Substitutions in a minibinder against the exodeoxyribonuclease 7 small subunit

The target was the exodeoxyribonuclease 7 small subunit from Geosporobacter.

Target sequence: MDTNFKNSESDNFETSILRLEEIVSALESGKLPLAETLKLYEEAILIYKNCNQLLDDAEQKISMLAKADDGDFILKELAE

Starting binder sequence: MSLEEMAKEVYEKISEKMEKFGISPNSPEYKKIKAEVEDTIEKAKERFKNPPDDSESGPLIAFILFFMSFEVKFHRKILELLSQ

This is the structural model for those sequences.
């Protein structure tokens, strides 16, 4: 379909953030049964973990590019 | 798990991430992100003004998830800045 793999990653992250916000709003009203509340919380935790994985992967790519290039002094100077 | 404690933790995580990647505290980018974080915290204070009691676990969980979403959104924003 679209060959814009960056758009695909951005859409996945954006969709995940929108879903998290939907879950927050649904739970905020306080009218859901406990079982549904816990189900939404579990969904939200999975979304959070997936988002963190995407961000960790992106961070690793930035670190890999820094190691391959003399311009990586910023990442090296911050590395601890 | 107070609002102030959650806000402080998220604020510190975001600041540490920016400094780890060499975004100077005096740079316009650092200041812009910090201002956005502070604005988000102020909106959170208004939104969660009346904290729920234990009998309403939904609103408590919503409060927690809001800050988790907050953290993720700003982590992405920092990486986008670095990747141009």
């Amino acid at each position: 379909m679209d060959t814009n793999f960056k758009n695909s990653e951005s859409d996945n992250f954006e969709t995940s953030i929108l879903r998290l916000e939907e879950i927050v709003s649904a739970l905020e009203s306080g009218k859901l049964p406990l079982a549904e509340t816990l189900k939404l919380y579990e969904e939200a935790i999975l979304i959070y973990k997936n988002c963190n994985q995407l961000l960790d992967d992106a961070e690793q790519k930035i670190s890999m590019l820094a190691k391959a290039d003399d311009g990586d002094f910023i990442l090296k100077e911050l590395a601890e | 798990m107070s609002l102030e404690e959650m806000a402080k933790e998220v604020y510190e995580k975001i600041s540490e991430k920016m400094e780890k990647f060499g975004i100077s505290p005096n740079s316009p980018e650092y200041k812009k992100i910090k201002a956005e974080v502070e604005d988000t915290i102020e909106k959170a204070k208004e939104r969660f003004k009346n904290p729920p009691d234990d009998s309403e676990s939904g609103p408590l969980i919503a409060f927690i998830l809001f800050f988790m979403s907050f953290e993720v959104k700003f982590h992405r924003k920092i990486l986008e800045l670095l990747s141009q």

All structures and outcomes here were computed, so each verdict reflects a prediction rather than an assay.

The first candidate, p.Pro59Val + p.Ala62Val + p.Leu65Phe + p.Leu79His, was predicted to bind far more weakly than the starting design, which remained the incumbent. All four sites lay in binder helix 3, where Pro59 had touched target Gly30, Ala62 target Val24, Leu27 and Glu28, Leu65 target Tyr41 and Ala44, and Leu79 target Leu55, Glu59 and Ile62. Added bulk may have spoiled the fit, but the candidate could not be placed reliably enough to tell.

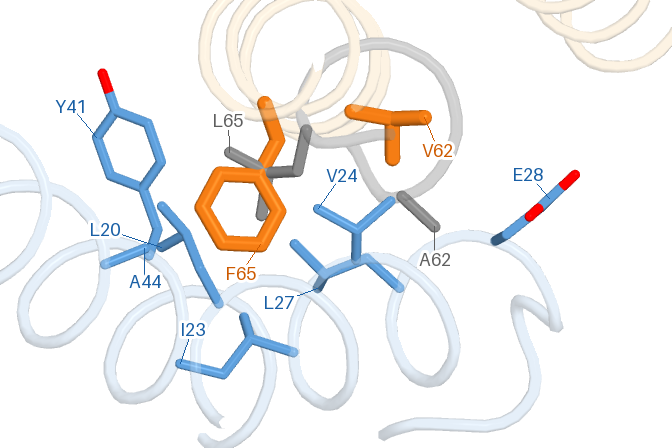
Binder p.Leu65Phe and p.Ala62Val near target Val24, Leu27, Tyr41 and Ala44, with old side chains gray, new ones orange and target residues blue. Each close-up shows one of several predicted models, with close polar atoms joined by dashes; the text follows the consensus of the predictions, so the two can differ.

With p.Arg47Leu + p.Lys73Met, predicted binding diminished, and the pair was dropped. Arg47 in binder helix 2 had formed a salt bridge with target Glu28, and Lys73 in helix 3 another with target Glu21. The uncharged replacements could form neither and only grazed the target, which plausibly explained the loss.

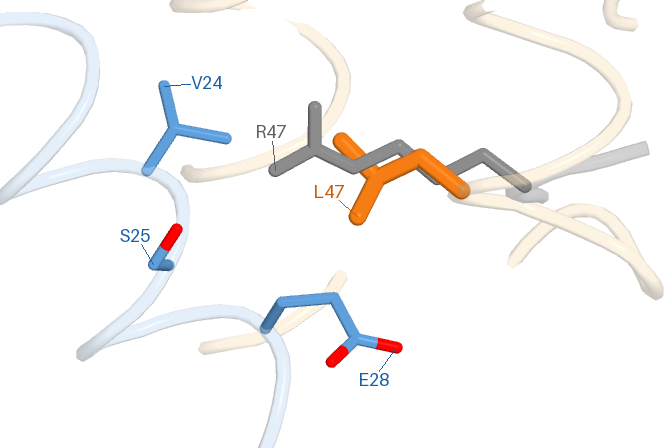
Binder p.Arg47Leu beside target Val24, Ser25 and Glu28.

The candidate p.Phe21Leu + p.Arg76Tyr was predicted to bind more tightly and became the incumbent. In binder helix 1, Leu21 rested against target Glu59 as phenylalanine had. In helix 3, Tyr76 gave up arginine's hydrogen bond to target Ser10 but kept target Phe13 and Leu55, greasy neighbours that may suit a ring better than a charge. Binder Lys17 also gained packing against target Glu59, and binder Leu79 against target Ala58. Neither substitution could be credited alone.

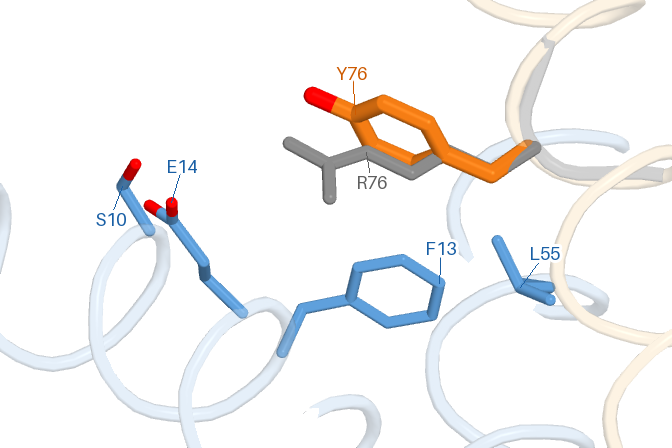
Binder p.Arg76Tyr among target Ser10, Phe13, Glu14 and Leu55.

Next, p.Lys20Ala + p.Met68Arg left predicted binding about the same and was not kept. Binder position 20 lost its salt bridge to target Glu59, while binder Arg68 kept methionine's contact with target Tyr48 but not Ile45. Binder Lys17 also paired with that glutamate, perhaps making Lys20 dispensable.

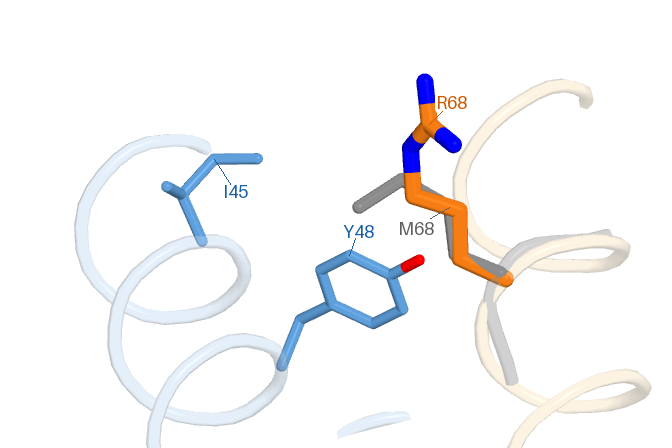
Binder p.Met68Arg beside target Ile45 and Tyr48.

The pair p.Arg47Tyr + p.Ile61His was predicted to diminish binding and was set aside. Binder Tyr47 lay against target Glu28 without arginine's salt bridge or its hydrogen bond to target Ser25, and binder Phe48 lost its own Glu28 contact. In helix 3, Ile61 had spanned target Leu27 and Tyr41, whereas the more polar histidine kept only Tyr41. Either substitution could have been costly.

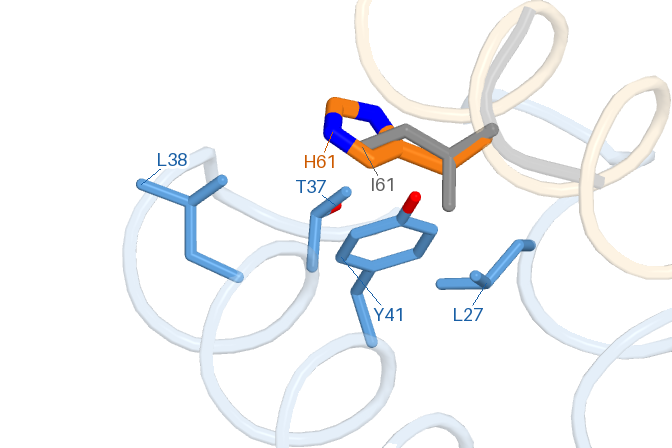
Binder p.Ile61His near target Leu27, Thr37, Leu38 and Tyr41.

For p.Leu21Ile + p.Ala62Leu, the prediction was much weaker binding, so the incumbent stood. Both binder positions kept their partners, target Glu59 for 21 and target Val24, Leu27 and Glu28 for 62, though binder Pro59 left target Gly30. Leucine may have crowded a space suited to alanine, but the contacts hardly accounted for so large a drop.

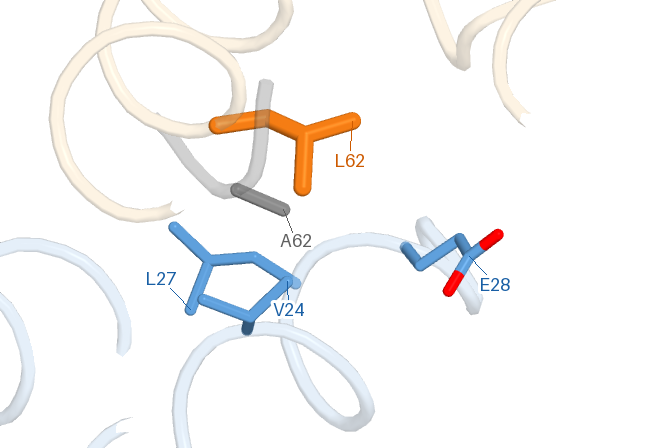
Binder p.Ala62Leu against target Val24, Leu27 and Glu28.

The candidate p.Leu21Met + p.Pro59Thr was predicted to bind more weakly and was discarded. Binder Met21 still touched target Glu59. Binder Thr59 traded proline's contact with target Gly30 for a hydrogen bond to the backbone of target Glu28, while binder Ile61 lost target Leu27. The new bond may not have repaid the lost hydrophobic packing.

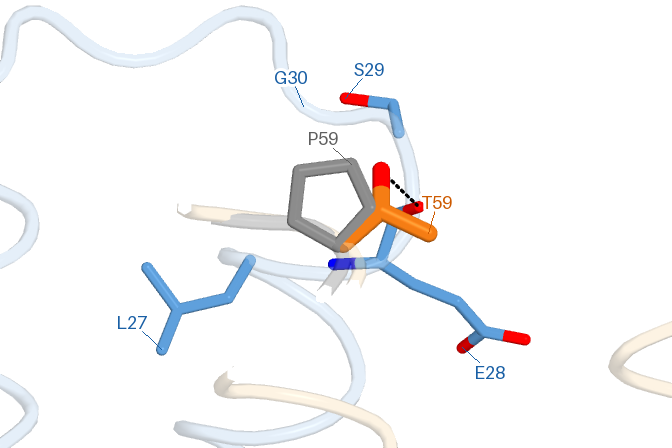
Binder p.Pro59Thr beside target Leu27, Glu28, Ser29 and Gly30.

Predicted binding was essentially unchanged by p.Phe48Tyr + p.Glu56Gln, which was not adopted. The added hydroxyl at binder position 48 formed a hydrogen bond with target Glu28, binder Leu79 picked up target Phe5, and binder position 56 had no lasting contact in either form. Hydrogen bonds compete with water, which may be why this one brought no clear gain.

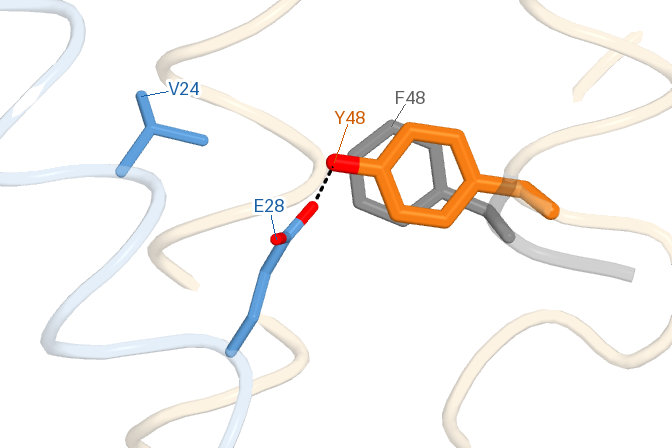
Binder p.Phe48Tyr near target Val24 and Glu28.

The combination p.Leu21Ile + p.Glu71Asp was predicted to diminish binding sharply and was dropped. The contacts did not explain this: binder Ile21 still met target Glu59, and Asp71 in binder helix 3 kept the hydrogen bond to target Tyr48. Isoleucine at 21 had now appeared in two large losses, so its branching near the backbone was a suspect, though it was never tested alone.

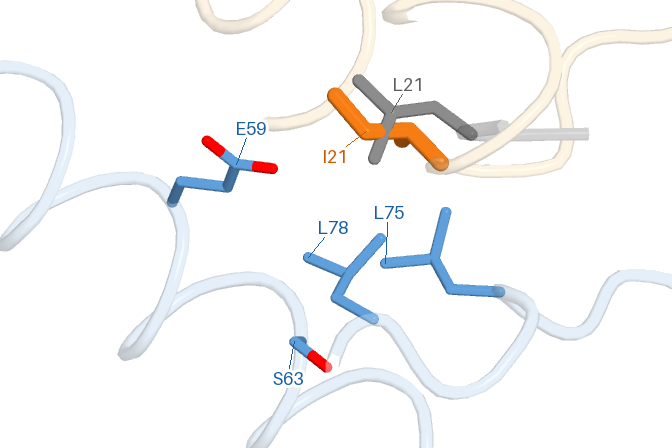
Binder p.Leu21Ile with target Glu59, Ser63, Leu75 and Leu78.

With p.Ser57Asp + p.Val72Gln, the binder was predicted to bind about as well as the incumbent, which stayed. Binder position 57 only skimmed the target either way. Binder Gln72 kept valine's contacts with target Phe13, Tyr48 and Leu55 and added hydrogen bonds to target Asn52 and the Tyr48 backbone. These gains may have been offset, since binder Met68 lost target Ile45, binder Ser69 lost target Leu20, and binder Glu71 lost its bond to target Tyr48.

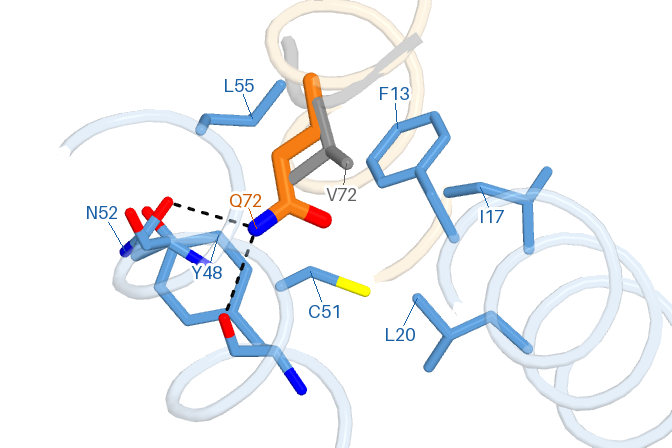
Binder p.Val72Gln among target Phe13, Tyr48, Asn52 and Leu55.

The candidate p.Ile61His + p.Glu71Gln was predicted to bind far more weakly and was rejected. Binder His61 again kept target Tyr41 without Leu27, and binder Gln71 lost the hydrogen bond to target Tyr48. The whole binder shifted, and its Leu79 left target Ala58. Because that hydrogen bond had already been lost without evident harm, position 61 seemed the likelier cause.

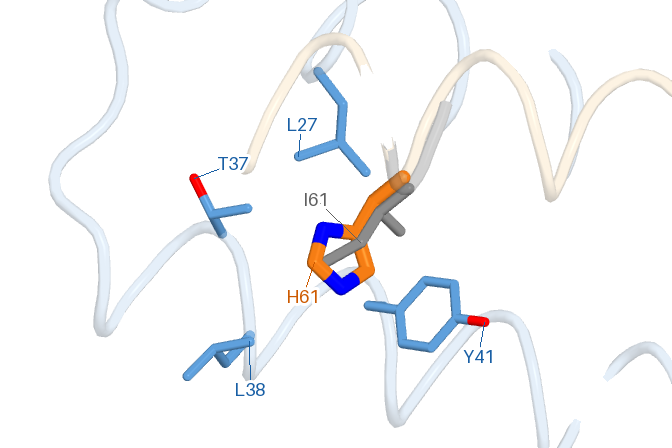
Binder p.Ile61His with target Leu27, Thr37, Leu38 and Tyr41.

A large drop in predicted binding followed p.Phe48Glu + p.Gly58Met, and the incumbent remained. Binder Glu48 lost contact with target Glu28, whose charge it shared. Binder Gly58 had lightly touched target Leu27 and Thr37, but methionine found no stable partner. Binder Ile61 moved from target Leu27 to Thr37, and binder Phe66 replaced Ala62 against target Val24. Repulsion or added bulk may have unseated this end of helix 3.

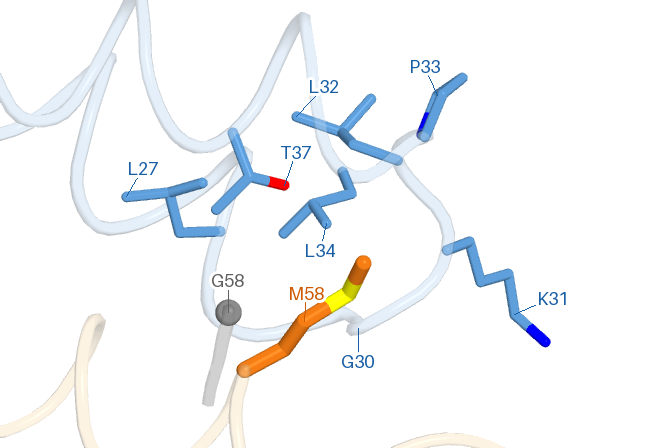
Binder p.Gly58Met near target Leu27, Gly30, Leu34 and Thr37.

The pair p.Phe48Tyr + p.Met68Tyr made no real difference to predicted binding and was not retained. Binder Tyr48 again formed a hydrogen bond with target Glu28, and binder Tyr68 covered target Ile45 and Tyr48 as methionine had. Position 68 apparently had room for a ring but little to gain from it.

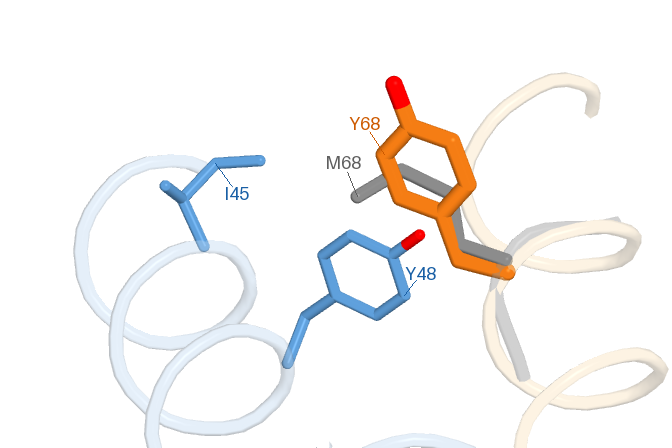
Binder p.Met68Tyr against target Ile45 and Tyr48.

The candidate p.Tyr11Arg + p.Pro59Arg + p.Ser69Leu + p.Val72Leu was predicted to boost binding, and all four substitutions entered the incumbent. Binder position 11 had no lasting target contact before or after, and binder Arg59 lay against target Glu28 instead of Gly30. Where binder Ser69 had touched only target Leu20, leucine also reached Ile17 and Glu21. Binder Leu72 kept target Phe13 and Tyr48, gave up Leu55, and added Ile17, Cys51 and Asn52. The leucines plausibly filled this largely hydrophobic surface better, although neither was tested separately.

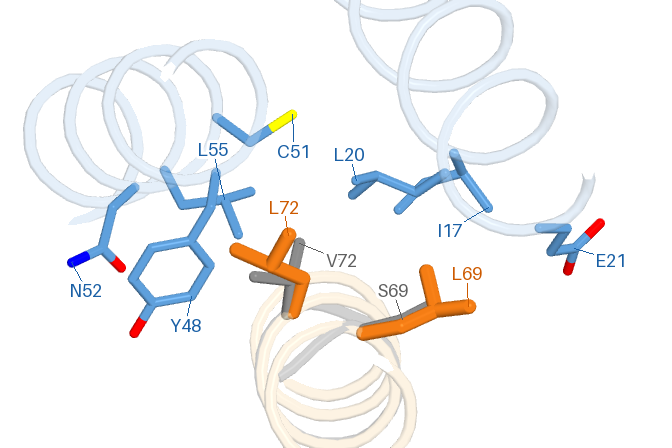
Binder p.Val72Leu and p.Ser69Leu among target Ile17, Leu20, Glu21, Tyr48, Cys51 and Asn52.

Against this incumbent, p.Met68Leu + p.Leu82Ala was predicted to bind about equally and was not kept. Binder Leu68 held target Tyr48 but lost Ile45, and Ala82, at the end of binder helix 3, only brushed target Ile62, where leucine had packed. Both contacts seemed expendable.

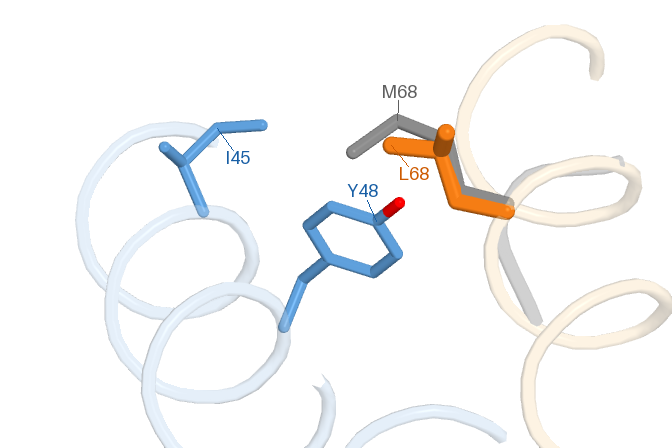
Binder p.Met68Leu beside target Ile45 and Tyr48.

The substitutions p.Leu65Ala + p.Tyr76Lys diminished predicted binding and were dropped. Binder Ala65 lost target Tyr41 and only grazed Ala44. In the incumbent, binder Tyr76 had come to reach target Phe5 and bond with Ser10, but lysine kept only Phe13 and Leu55. Binder Leu79 also lost target Ala58. New packing by binder Phe66 on target Val24 and binder Glu71 on target Tyr48 apparently did not compensate for removing two large, uncharged side chains.

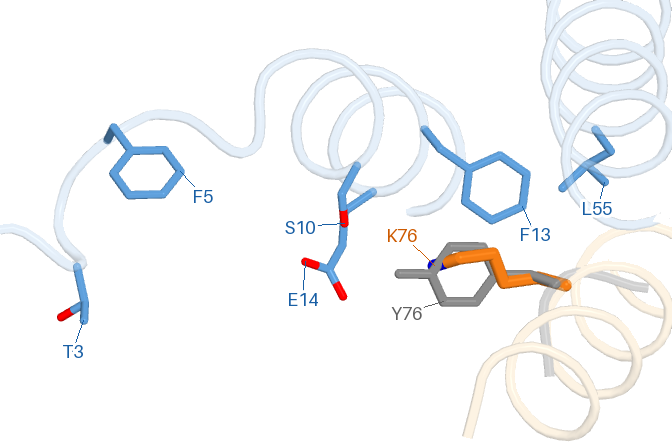
Binder p.Tyr76Lys near target Phe5, Ser10, Phe13 and Leu55.

For p.Glu71Lys + p.Lys73Thr + p.Glu80Ser + p.Leu82Met, predicted binding held level, and the incumbent stayed. Binder position 71 lost its hydrogen bond to target Tyr48, and 73 lost its salt bridge to target Glu21 and most contact with Ile17. Binder Ser80 dropped a faint contact with target Phe5, while binder Met82 kept target Ile62. This tolerance hinted that the earlier loss with p.Arg47Leu + p.Lys73Met owed more to position 47.

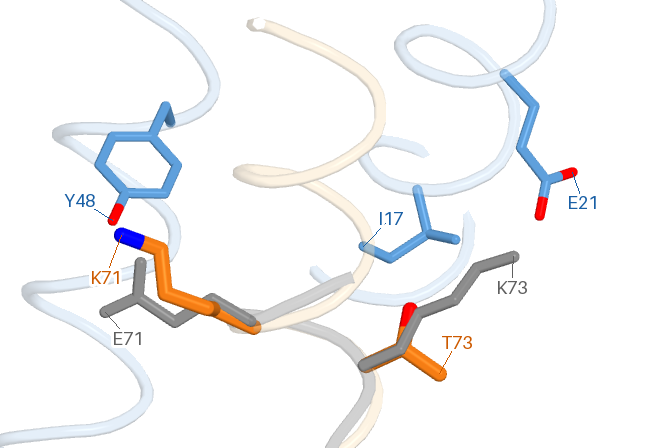
Binder p.Lys73Thr and p.Glu71Lys near target Ile17, Glu21 and Tyr48.

The candidate p.Gly58Ser + p.Met68Leu was predicted to bind much as the incumbent did and was passed over. Binder Ser58 formed a hydrogen bond with the backbone of target Leu27, while binder Leu68 again lost target Ile45 and binder Tyr76 lost its bond to target Ser10. Serine's small size may have let it fit at 58.

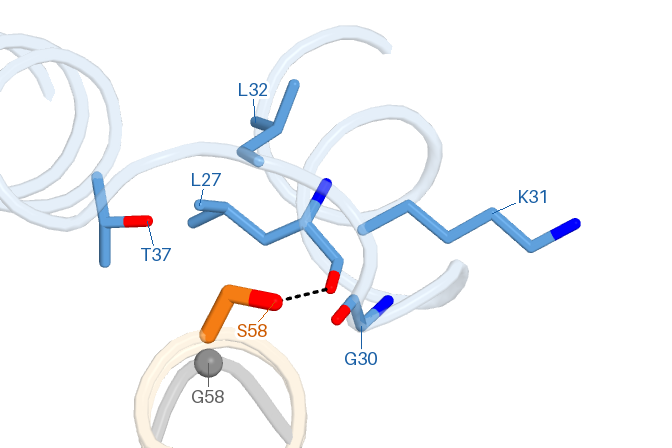
Binder p.Gly58Ser near target Leu27, Gly30 and Thr37.

With p.Lys17Glu + p.Phe48Leu + p.Arg59Trp + p.Ile61Met, the binder was predicted to bind far more weakly, and none was kept. Binder Glu17 replaced a salt bridge with a like charge close to target Glu59, which was probably repulsive. Binder Leu48 lost a faint contact with target Glu28, and binder Trp59 only skimmed it. Binder Met61 kept target Tyr41 but exchanged Leu27 for Thr37 and Leu38, and binder Leu79 lost target Ala58. The blame could not be apportioned.

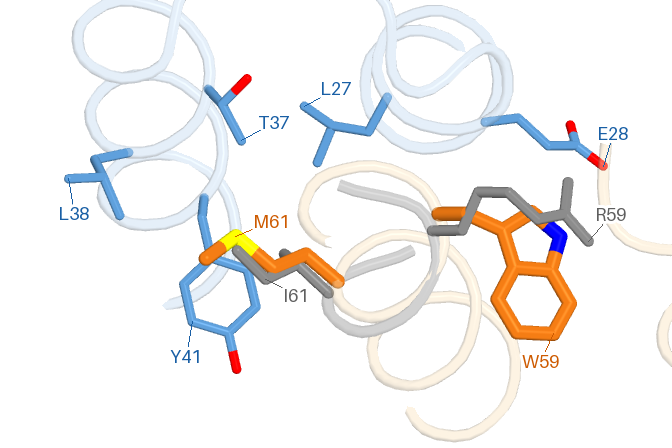
Binder p.Ile61Met and p.Arg59Trp near target Leu27, Glu28, Thr37, Leu38 and Tyr41.

The best design overall therefore carried p.Tyr11Arg + p.Phe21Leu + p.Pro59Arg + p.Ser69Leu + p.Val72Leu + p.Arg76Tyr. It was predicted to bind more tightly than the starting design, with a confidently modelled interface.

Final binder sequence: MSLEEMAKEVREKISEKMEKLGISPNSPEYKKIKAEVEDTIEKAKERFKNPPDDSESGRLIAFILFFMLFELKFHYKILELLSQ

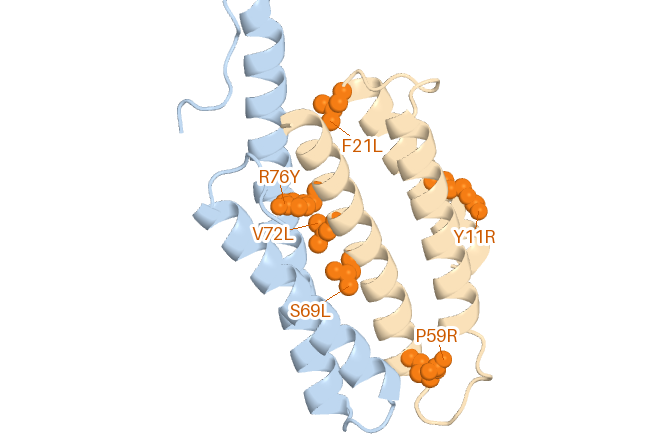
The whole final complex, with the target pale blue, the binder pale orange and side chains that differ from the start as orange spheres.

Although no substitution was tested alone, the predictions favored a largely hydrophobic face along binder helix 3. It had Ile61 spanning target Leu27 and Tyr41, a small Ala62 against target Val24, Leu65 on target Tyr41 and Ala44, leucines at 69 and 72 around target Ile17, Tyr76 by target Phe13, and Leu79 between target Leu55 and Ile62. Around this face, they favored positive charges on the target's acids, with binder Lys17 at Glu59 and binder Arg47 at Glu28, and leucine at binder position 21. Binder positions 20, 68, 73 and 82 tolerated the changes in at least some combinations, and extra hydrogen bonds brought no clear gain. The predictions argued against bulk at binder positions 58 and 62, isoleucine at 21, acidic side chains facing the target's Glu28 or Glu59, and changes that pulled binder position 61 away from target Leu27.